A leucine on the face of a helix marked the middle of the binding site on this target, a DUF4174 domain-containing protein. Hydrophobic neighbours lay beside it, bordered by charged and polar side chains. The binding partner was a helical minibinder of 63 residues.

Target sequence: MRSALILSITLLYSATAWTYPAYATHYQHRSVIYFAPTNDEHVKQFLLETLINDCELQDRDLITMVVTEDGFTNPVWVKHEFNLSALFDVYDVKPGSHTAVLIGKDGTEKLRWGKQTNWELIKQTIDVMPIRQYEIETRNSPCSA

Starting binder: MTLEEFLRRFAAYLEKEGSKSARKYARLVRRALRRGRFARGAKLFKEYVEENEAPMSKFYDLL

Predicted starting complex, target first:
Amino acid sequence: MRSALILSITLLYSATAWTYPAYATHYQHRSVIYFAPTNDEHVKQFLLETLINDCELQDRDLITMVVTEDGFTNPVWVKHEFNLSALFDVYDVKPGSHTAVLIGKDGTEKLRWGKQTNWELIKQTIDVMPIRQYEIETRNSPCSA
Amino acid sequence: MTLEEFLRRFAAYLEKEGSKSARKYARLVRRALRRGRFARGAKLFKEYVEENEAPMSKFYDLL
């Protein structure tokens, strides 16, 4: 049933749009998608927090994006790569809510939360993954720069 | 918005603010920008916020 839903969504999209699980696995990035009704103070708080944590997010190959019901995205390219209403559907986001998801390099949802982001929990969740432990052993941290 | 763009706006904010702390951090942030050291710029933003106990909401308009 979930596989049939994914196939139906894929058939509704033109060849010019990604599904998010496929995008994450293709580019081998971890992702946070922050869903909100509008670009409100909660969204602004999240965006400032991504700037503060920028090097720690880069170190973990973690991209962040905001998508709002009224069509705001950050980065701006998100609205050109994805069907925004389909993103809300794929992640079963309740209308009017502030909902955020952490998506692994395998395209699967790892965490889900509301308005306030716990960046330490996100880092801890990533840091126990075997793929992440290999990255720590083999890569320099960008946070020393 | 990129971290570089935010840091440029933050430096301009600090220069307009004009306090002793703001002038110190404005010079440091501008130096980091000139040298392409944006991660250092992010640390300077965090240090300014902590040193001055500034609420994060003060910077929402820079986004």

That leucine was the target's L48, and the binder's F6, M56, F59, Y60 and L63 all met it at the outset. The target's L47, L51 and I52 extended the nonpolar patch, with E41, K44 and Q45 at one end and D54 at the other. All structures and effects on binding described here came from a prediction model, not from laboratory experiments. Each design was made from the current lead, the best binder so far, and compared with it.

## Design 1: R40Y

From what the model said, R40Y likely had no effect on binding. The arginine, on the binder's third helix, had only grazed the target's A145, and tyrosine found no lasting partner. The position seemed too peripheral to matter much, and the starting binder remained the current lead.

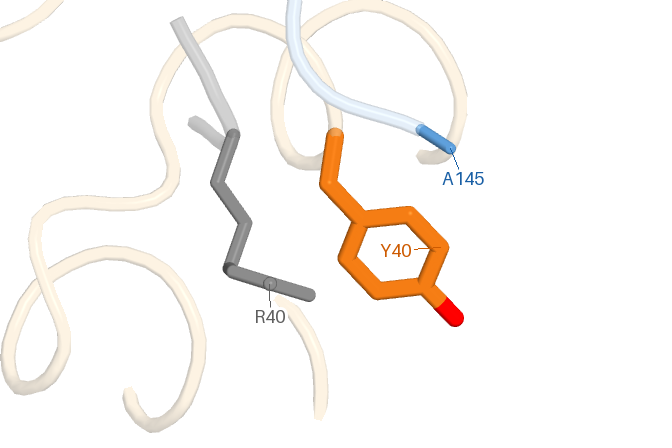
R40Y near the target's A145, with the old side chain in gray, the new one in orange and the target's residue in blue. Each close-up shows one of several predicted models, with close polar atoms joined by dashes; the text goes by what most predictions agree on, which may be fewer bonds.

## Design 2: F45Y

The binder was altered by F45Y, and its predicted grip stayed about as it was. Both rings, projecting from the third helix, rested against the target's I52. Elsewhere, the binder's M1 and A42 gained nonpolar contacts while its M56 and L63 lost some. The added hydroxyl found no hydrogen-bond partner on the target, and the swap was not kept.

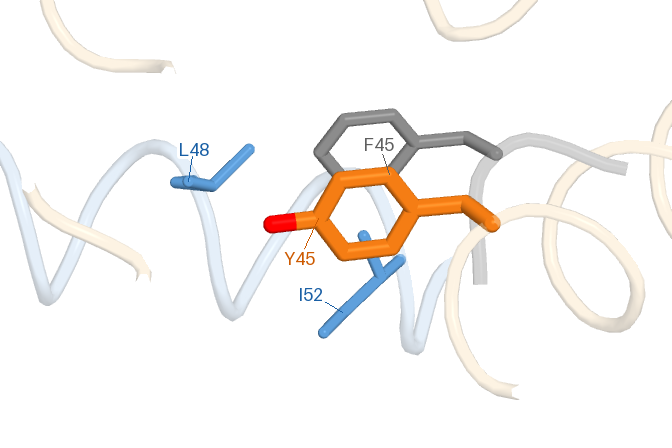
F45Y beside the target's L48 and I52.

## Design 3: L63G

Predicted affinity following L63G decreased relative to the current lead. The binder's last residue had lain against the target's K44, L47 and L48, whereas glycine merely brushed L51. Removing the side chain probably uncovered a hydrophobic surface that contact changes elsewhere could not make up for. Leucine stayed.

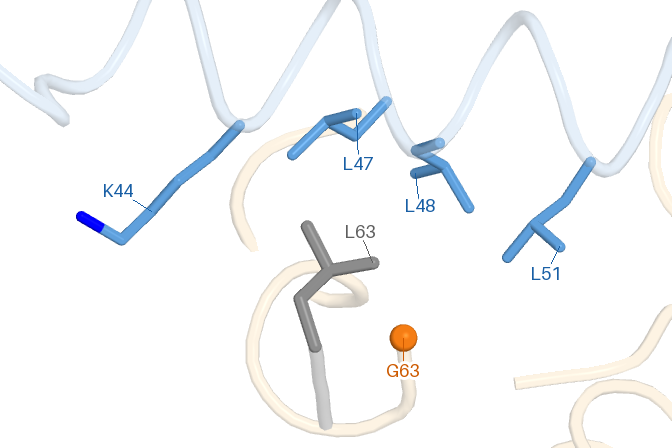
L63G with the target's K44, L47, L48 and L51.

## Design 4: A54I

The model suggested that A54I left affinity higher than before. Neither alanine nor isoleucine, in the loop before the binder's fourth helix, made steady contact with the target, so the contacts did not explain the gain. A branched side chain might have steadied the loop, but that was conjecture. This design became the current lead.

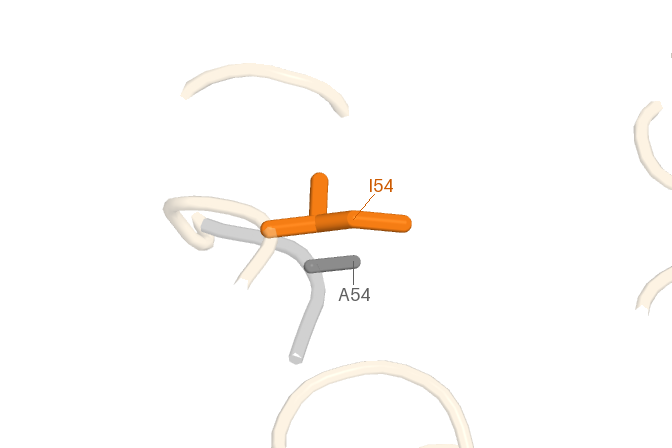
A54I in the binder, with no target residue near enough to be drawn.

## Design 5: L3F

According to the model, L3F likely diminished binding greatly. Leucine, on the binder's first helix, had touched the target's L51 and D54. Phenylalanine retained only L51, and the binder's A39 parted from the target's C55. A broad, rigid ring may have fitted this end of the site poorly, and the swap was dropped.

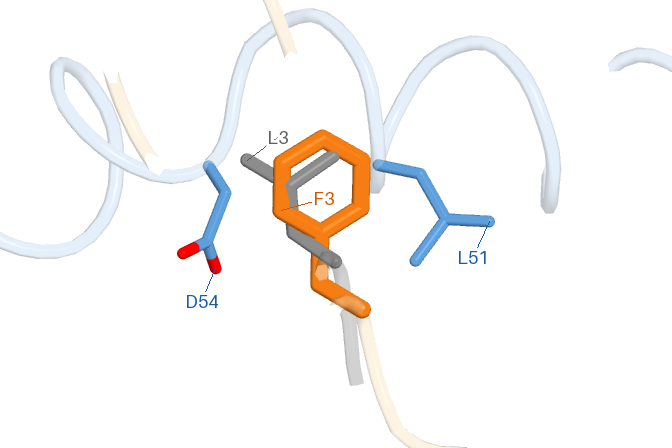
L3F next to the target's L51 and D54.

## Design 6: L63M

With L63M, the binder's predicted grip tightened. Methionine preserved the leucine's contacts with the target's K44, L47 and L48 and also reached L51. The binder's M1 likewise met L51, and its K46 settled against the target's I52.

Methionine is nonpolar like leucine, but longer and unbranched, which plausibly let it spread further over the patch. Together with the glycine result, this suggested that the terminal position rewarded hydrophobic reach. The current lead now carried A54I+L63M.

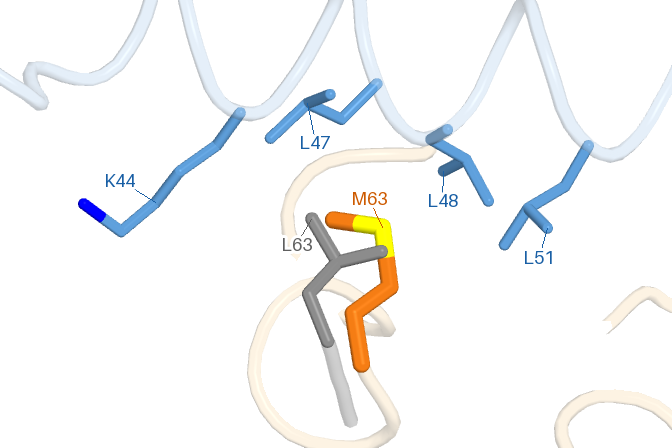
L63M against the target's K44, L47, L48 and L51.

## Design 7: Y60F

Measured against the current lead, computed affinity was maintained after Y60F. Tyrosine, on the binder's fourth helix, had lain across the target's E41, K44, Q45 and L48 and formed a hydrogen bond with Q45. Phenylalanine covered the same residues without that bond. The hydroxyl thus appeared dispensable, perhaps because water can satisfy an exposed polar group about as well. Tyrosine was retained.

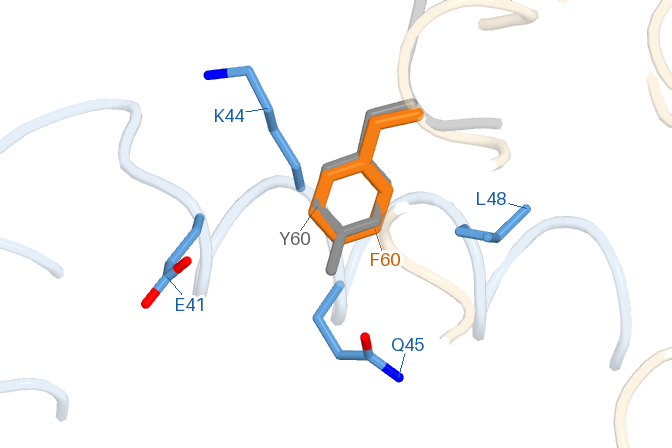
Y60F among the target's E41, K44, Q45 and L48.

## Design 8: Y60H

The model indicated that Y60H left affinity roughly where it was. Histidine formed hydrogen bonds with the target's E41 and Q45 and leaned on K44 and Q45, but no longer touched L48. The binder's L3 also lost the target's D54. A smaller, more polar ring apparently served this polar border equally well, and the current lead was unchanged.

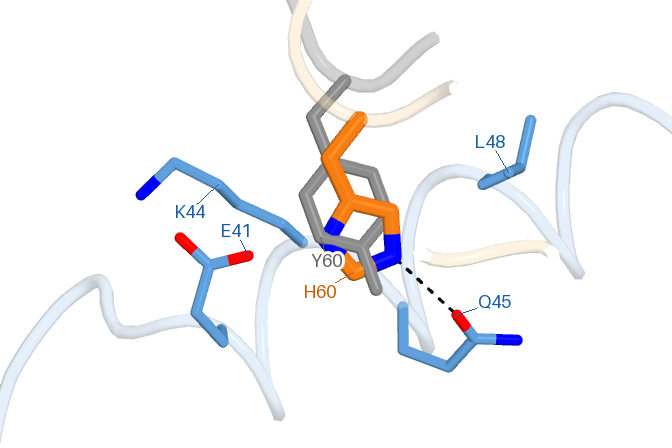
Y60H with the target's E41, K44, Q45 and L48.

## Design 9: L3Y

By the model's account, L3Y likely weakened binding. In the current lead, leucine touched only the target's D54. Tyrosine contacted both L51 and D54, and hydrogen-bonded to D54 and to the backbone of the target's T50.

The binder shifted as a whole, however. Its F45 and F59 gained contacts, but its M1 and M63 left the target's L51, and its A42 left I52. As with phenylalanine, an aromatic ring here seemed to disturb the surrounding fit, a cost the new hydrogen bonds did not repay. The swap was discarded.

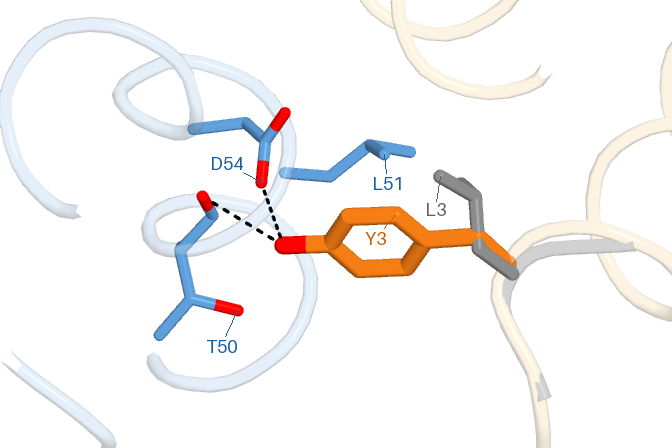
L3Y with the target's T50, L51 and D54, the old binder laid onto the new pose.

## Design 10: M56W

The binder was changed by M56W, and its modelled grip thereby tightened. Methionine, on the fourth helix, had contacted the target's L48 and I52. Tryptophan held these and extended to Q45 and E49, while the binder's F6 gained contact with I52. The broad indole probably covered both the hydrophobic residues and the carbon portions of their polar neighbours. The current lead became A54I+M56W+L63M.

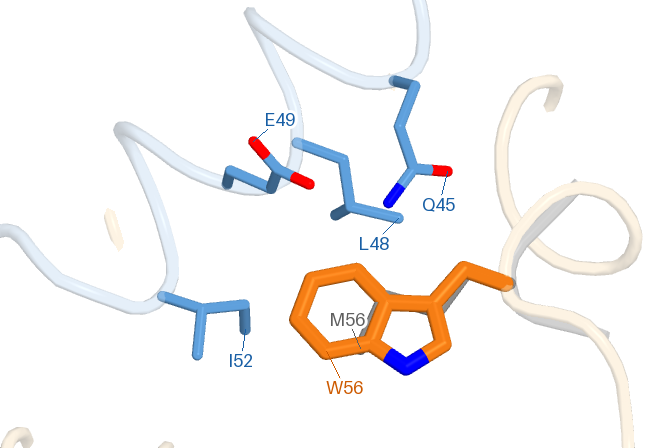
M56W over the target's Q45, L48, E49 and I52.

## Design 11: Y60W

After Y60W, expected affinity held at about the level of the current lead. Tryptophan matched tyrosine's contacts with the target's E41, K44, Q45 and L48, including the hydrogen bond to Q45. It lacked the bond that tyrosine by then made to the E41 backbone, and the binder's W56 lost touch with Q45. The larger ring offered no evident advantage and was not adopted.

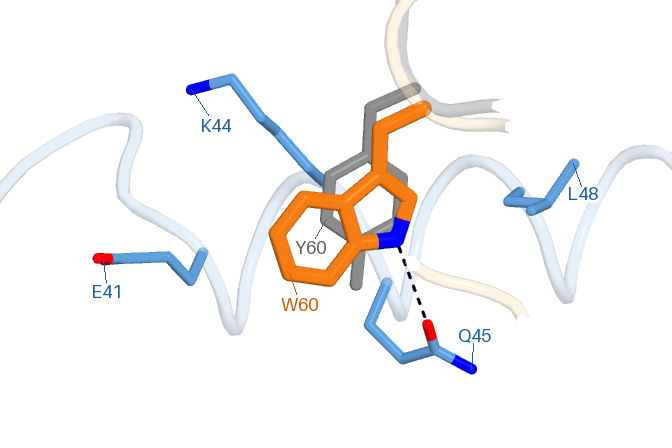
Y60W beside the target's E41, K44, Q45 and L48.

## Design 12: Y60M

The model suggested that Y60M left affinity far lower than before. Methionine still touched the target's E41, K44 and Q45, but gave up L48 and the hydrogen bonds. The binder's W56 and M63 also lost contacts, and a new salt bridge from its K46 to the target's E56 did not compensate.

Phenylalanine had managed without hydrogen bonds and histidine without L48. Methionine might have suffered from losing both at once, or from lacking the flat, rigid ring that every tolerated residue shared. Tyrosine stayed.

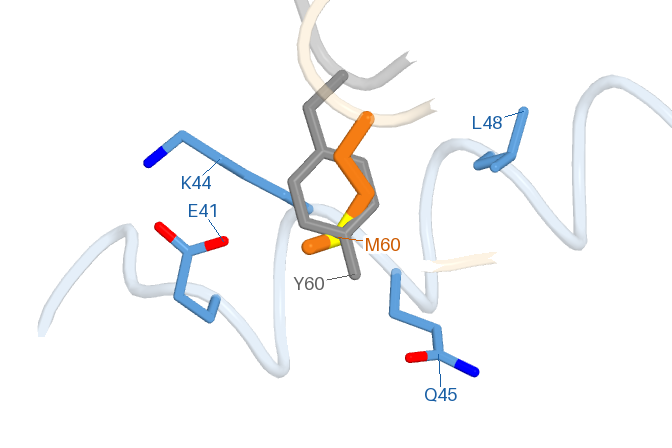
Y60M near the target's E41, K44, Q45 and L48.

## Design 13: R37D

From the model's prediction, R37D likely made no difference to binding. Arginine, in a binder loop, had made only glancing contact with the target's A145, and aspartate made none that persisted. Even a charge reversal apparently mattered little this far out, and the current lead stood.

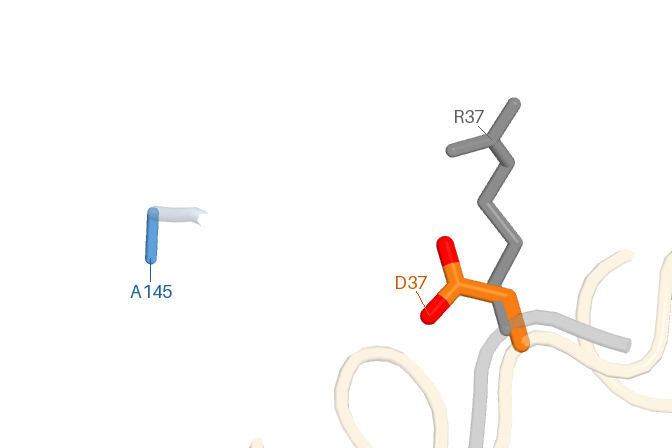
R37D near the target's A145.

## Design 14: A42L

A42L was introduced, and the binder's predicted grip loosened sharply. Both side chains, on the third helix, touched the target's I52. With leucine, though, the binder's M1, L3 and F6 lost the target's L51, D54 and I52 respectively, and its D61 came close to the like-charged E41 of the target. Alanine probably already filled the available space, so extra bulk disrupted the neighbouring packing. The swap was rejected.

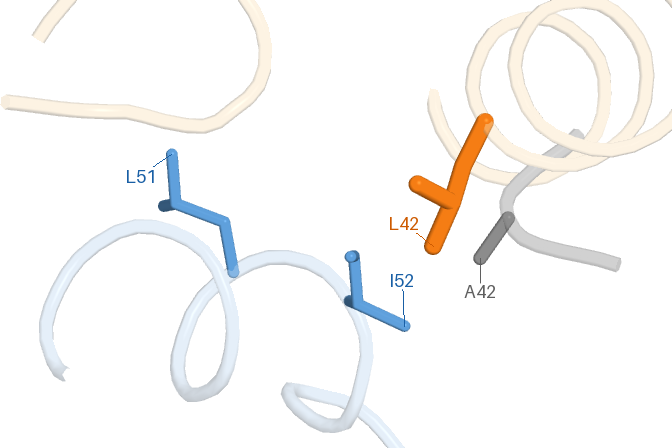
A42L against the target's L51 and I52.

## Design 15: Y60F

Predicted affinity following Y60F, now tested alongside the binder's W56, was maintained. Phenylalanine again covered the target's E41, K44, Q45 and L48. The hydrogen bonds to Q45 and the E41 backbone disappeared, as did the contact between W56 and Q45. This reinforced the inference that the ring mattered more than its hydroxyl. The current lead kept tyrosine.

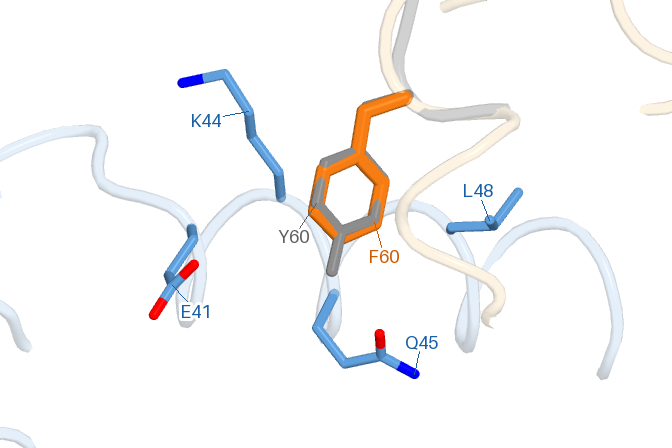
Y60F alongside the target's E41, K44, Q45 and L48.

## Design 16: W56L

The model indicated that W56L left affinity lower than before. Leucine reached the same target residues as tryptophan: Q45, L48, E49 and I52. The binder's F45 and V49 gained contacts, while its M1, L3 and F6 lost some. Since tryptophan outperformed both methionine and leucine, the area covered probably counted for more than simply touching those residues. Tryptophan was kept.

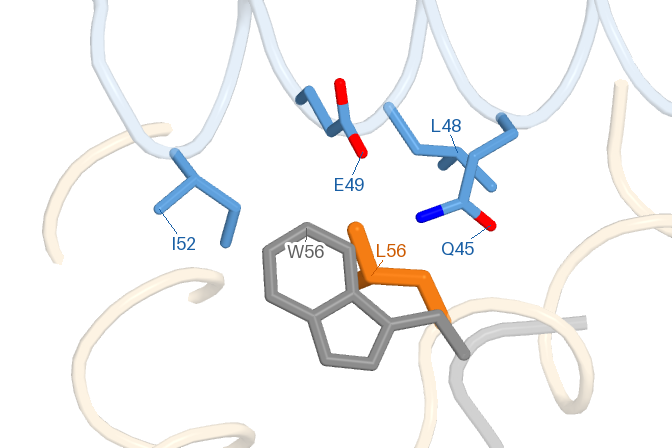
W56L over the target's Q45, L48, E49 and I52.

## The resulting binder

The best design overall was A54I+M56W+L63M. It was predicted to bind far better than the starting binder, and its interface was modelled with confidence.

Final sequence: MTLEEFLRRFAAYLEKEGSKSARKYARLVRRALRRGRFARGAKLFKEYVEENEIPWSKFYDLM

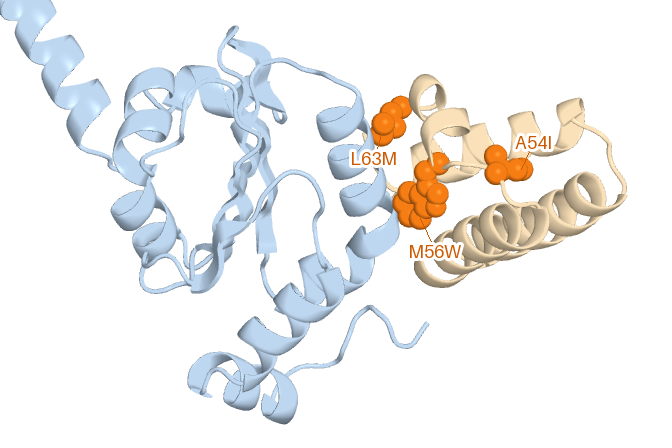
The whole final complex, with the target in pale blue, the binder in pale orange and the side chains that differ from the start as orange spheres.

## What the target asked of a binder

The predictions favored broad nonpolar coverage of the target's L47, L48, L51 and I52. On the binder, that meant a large aromatic side chain at 56 and a long, flexible hydrophobic one at 63. Position 60 called for a ring against the target's E41, K44 and Q45, with tyrosine, phenylalanine, histidine and tryptophan about equal. The binder's F6, never varied, also lay across the hydrophobic patch, and position 45 accepted phenylalanine or tyrosine. Isoleucine was favored over alanine at binder position 54 despite making no steady contact, while the swaps at 37 and 40 changed little.

Elsewhere the predictions favored restraint, with leucine at binder position 3 and alanine at 42. They argued against aromatic rings at 3, added bulk at 42, a smaller aliphatic residue at 56, methionine at 60 and removal of the side chain at 63.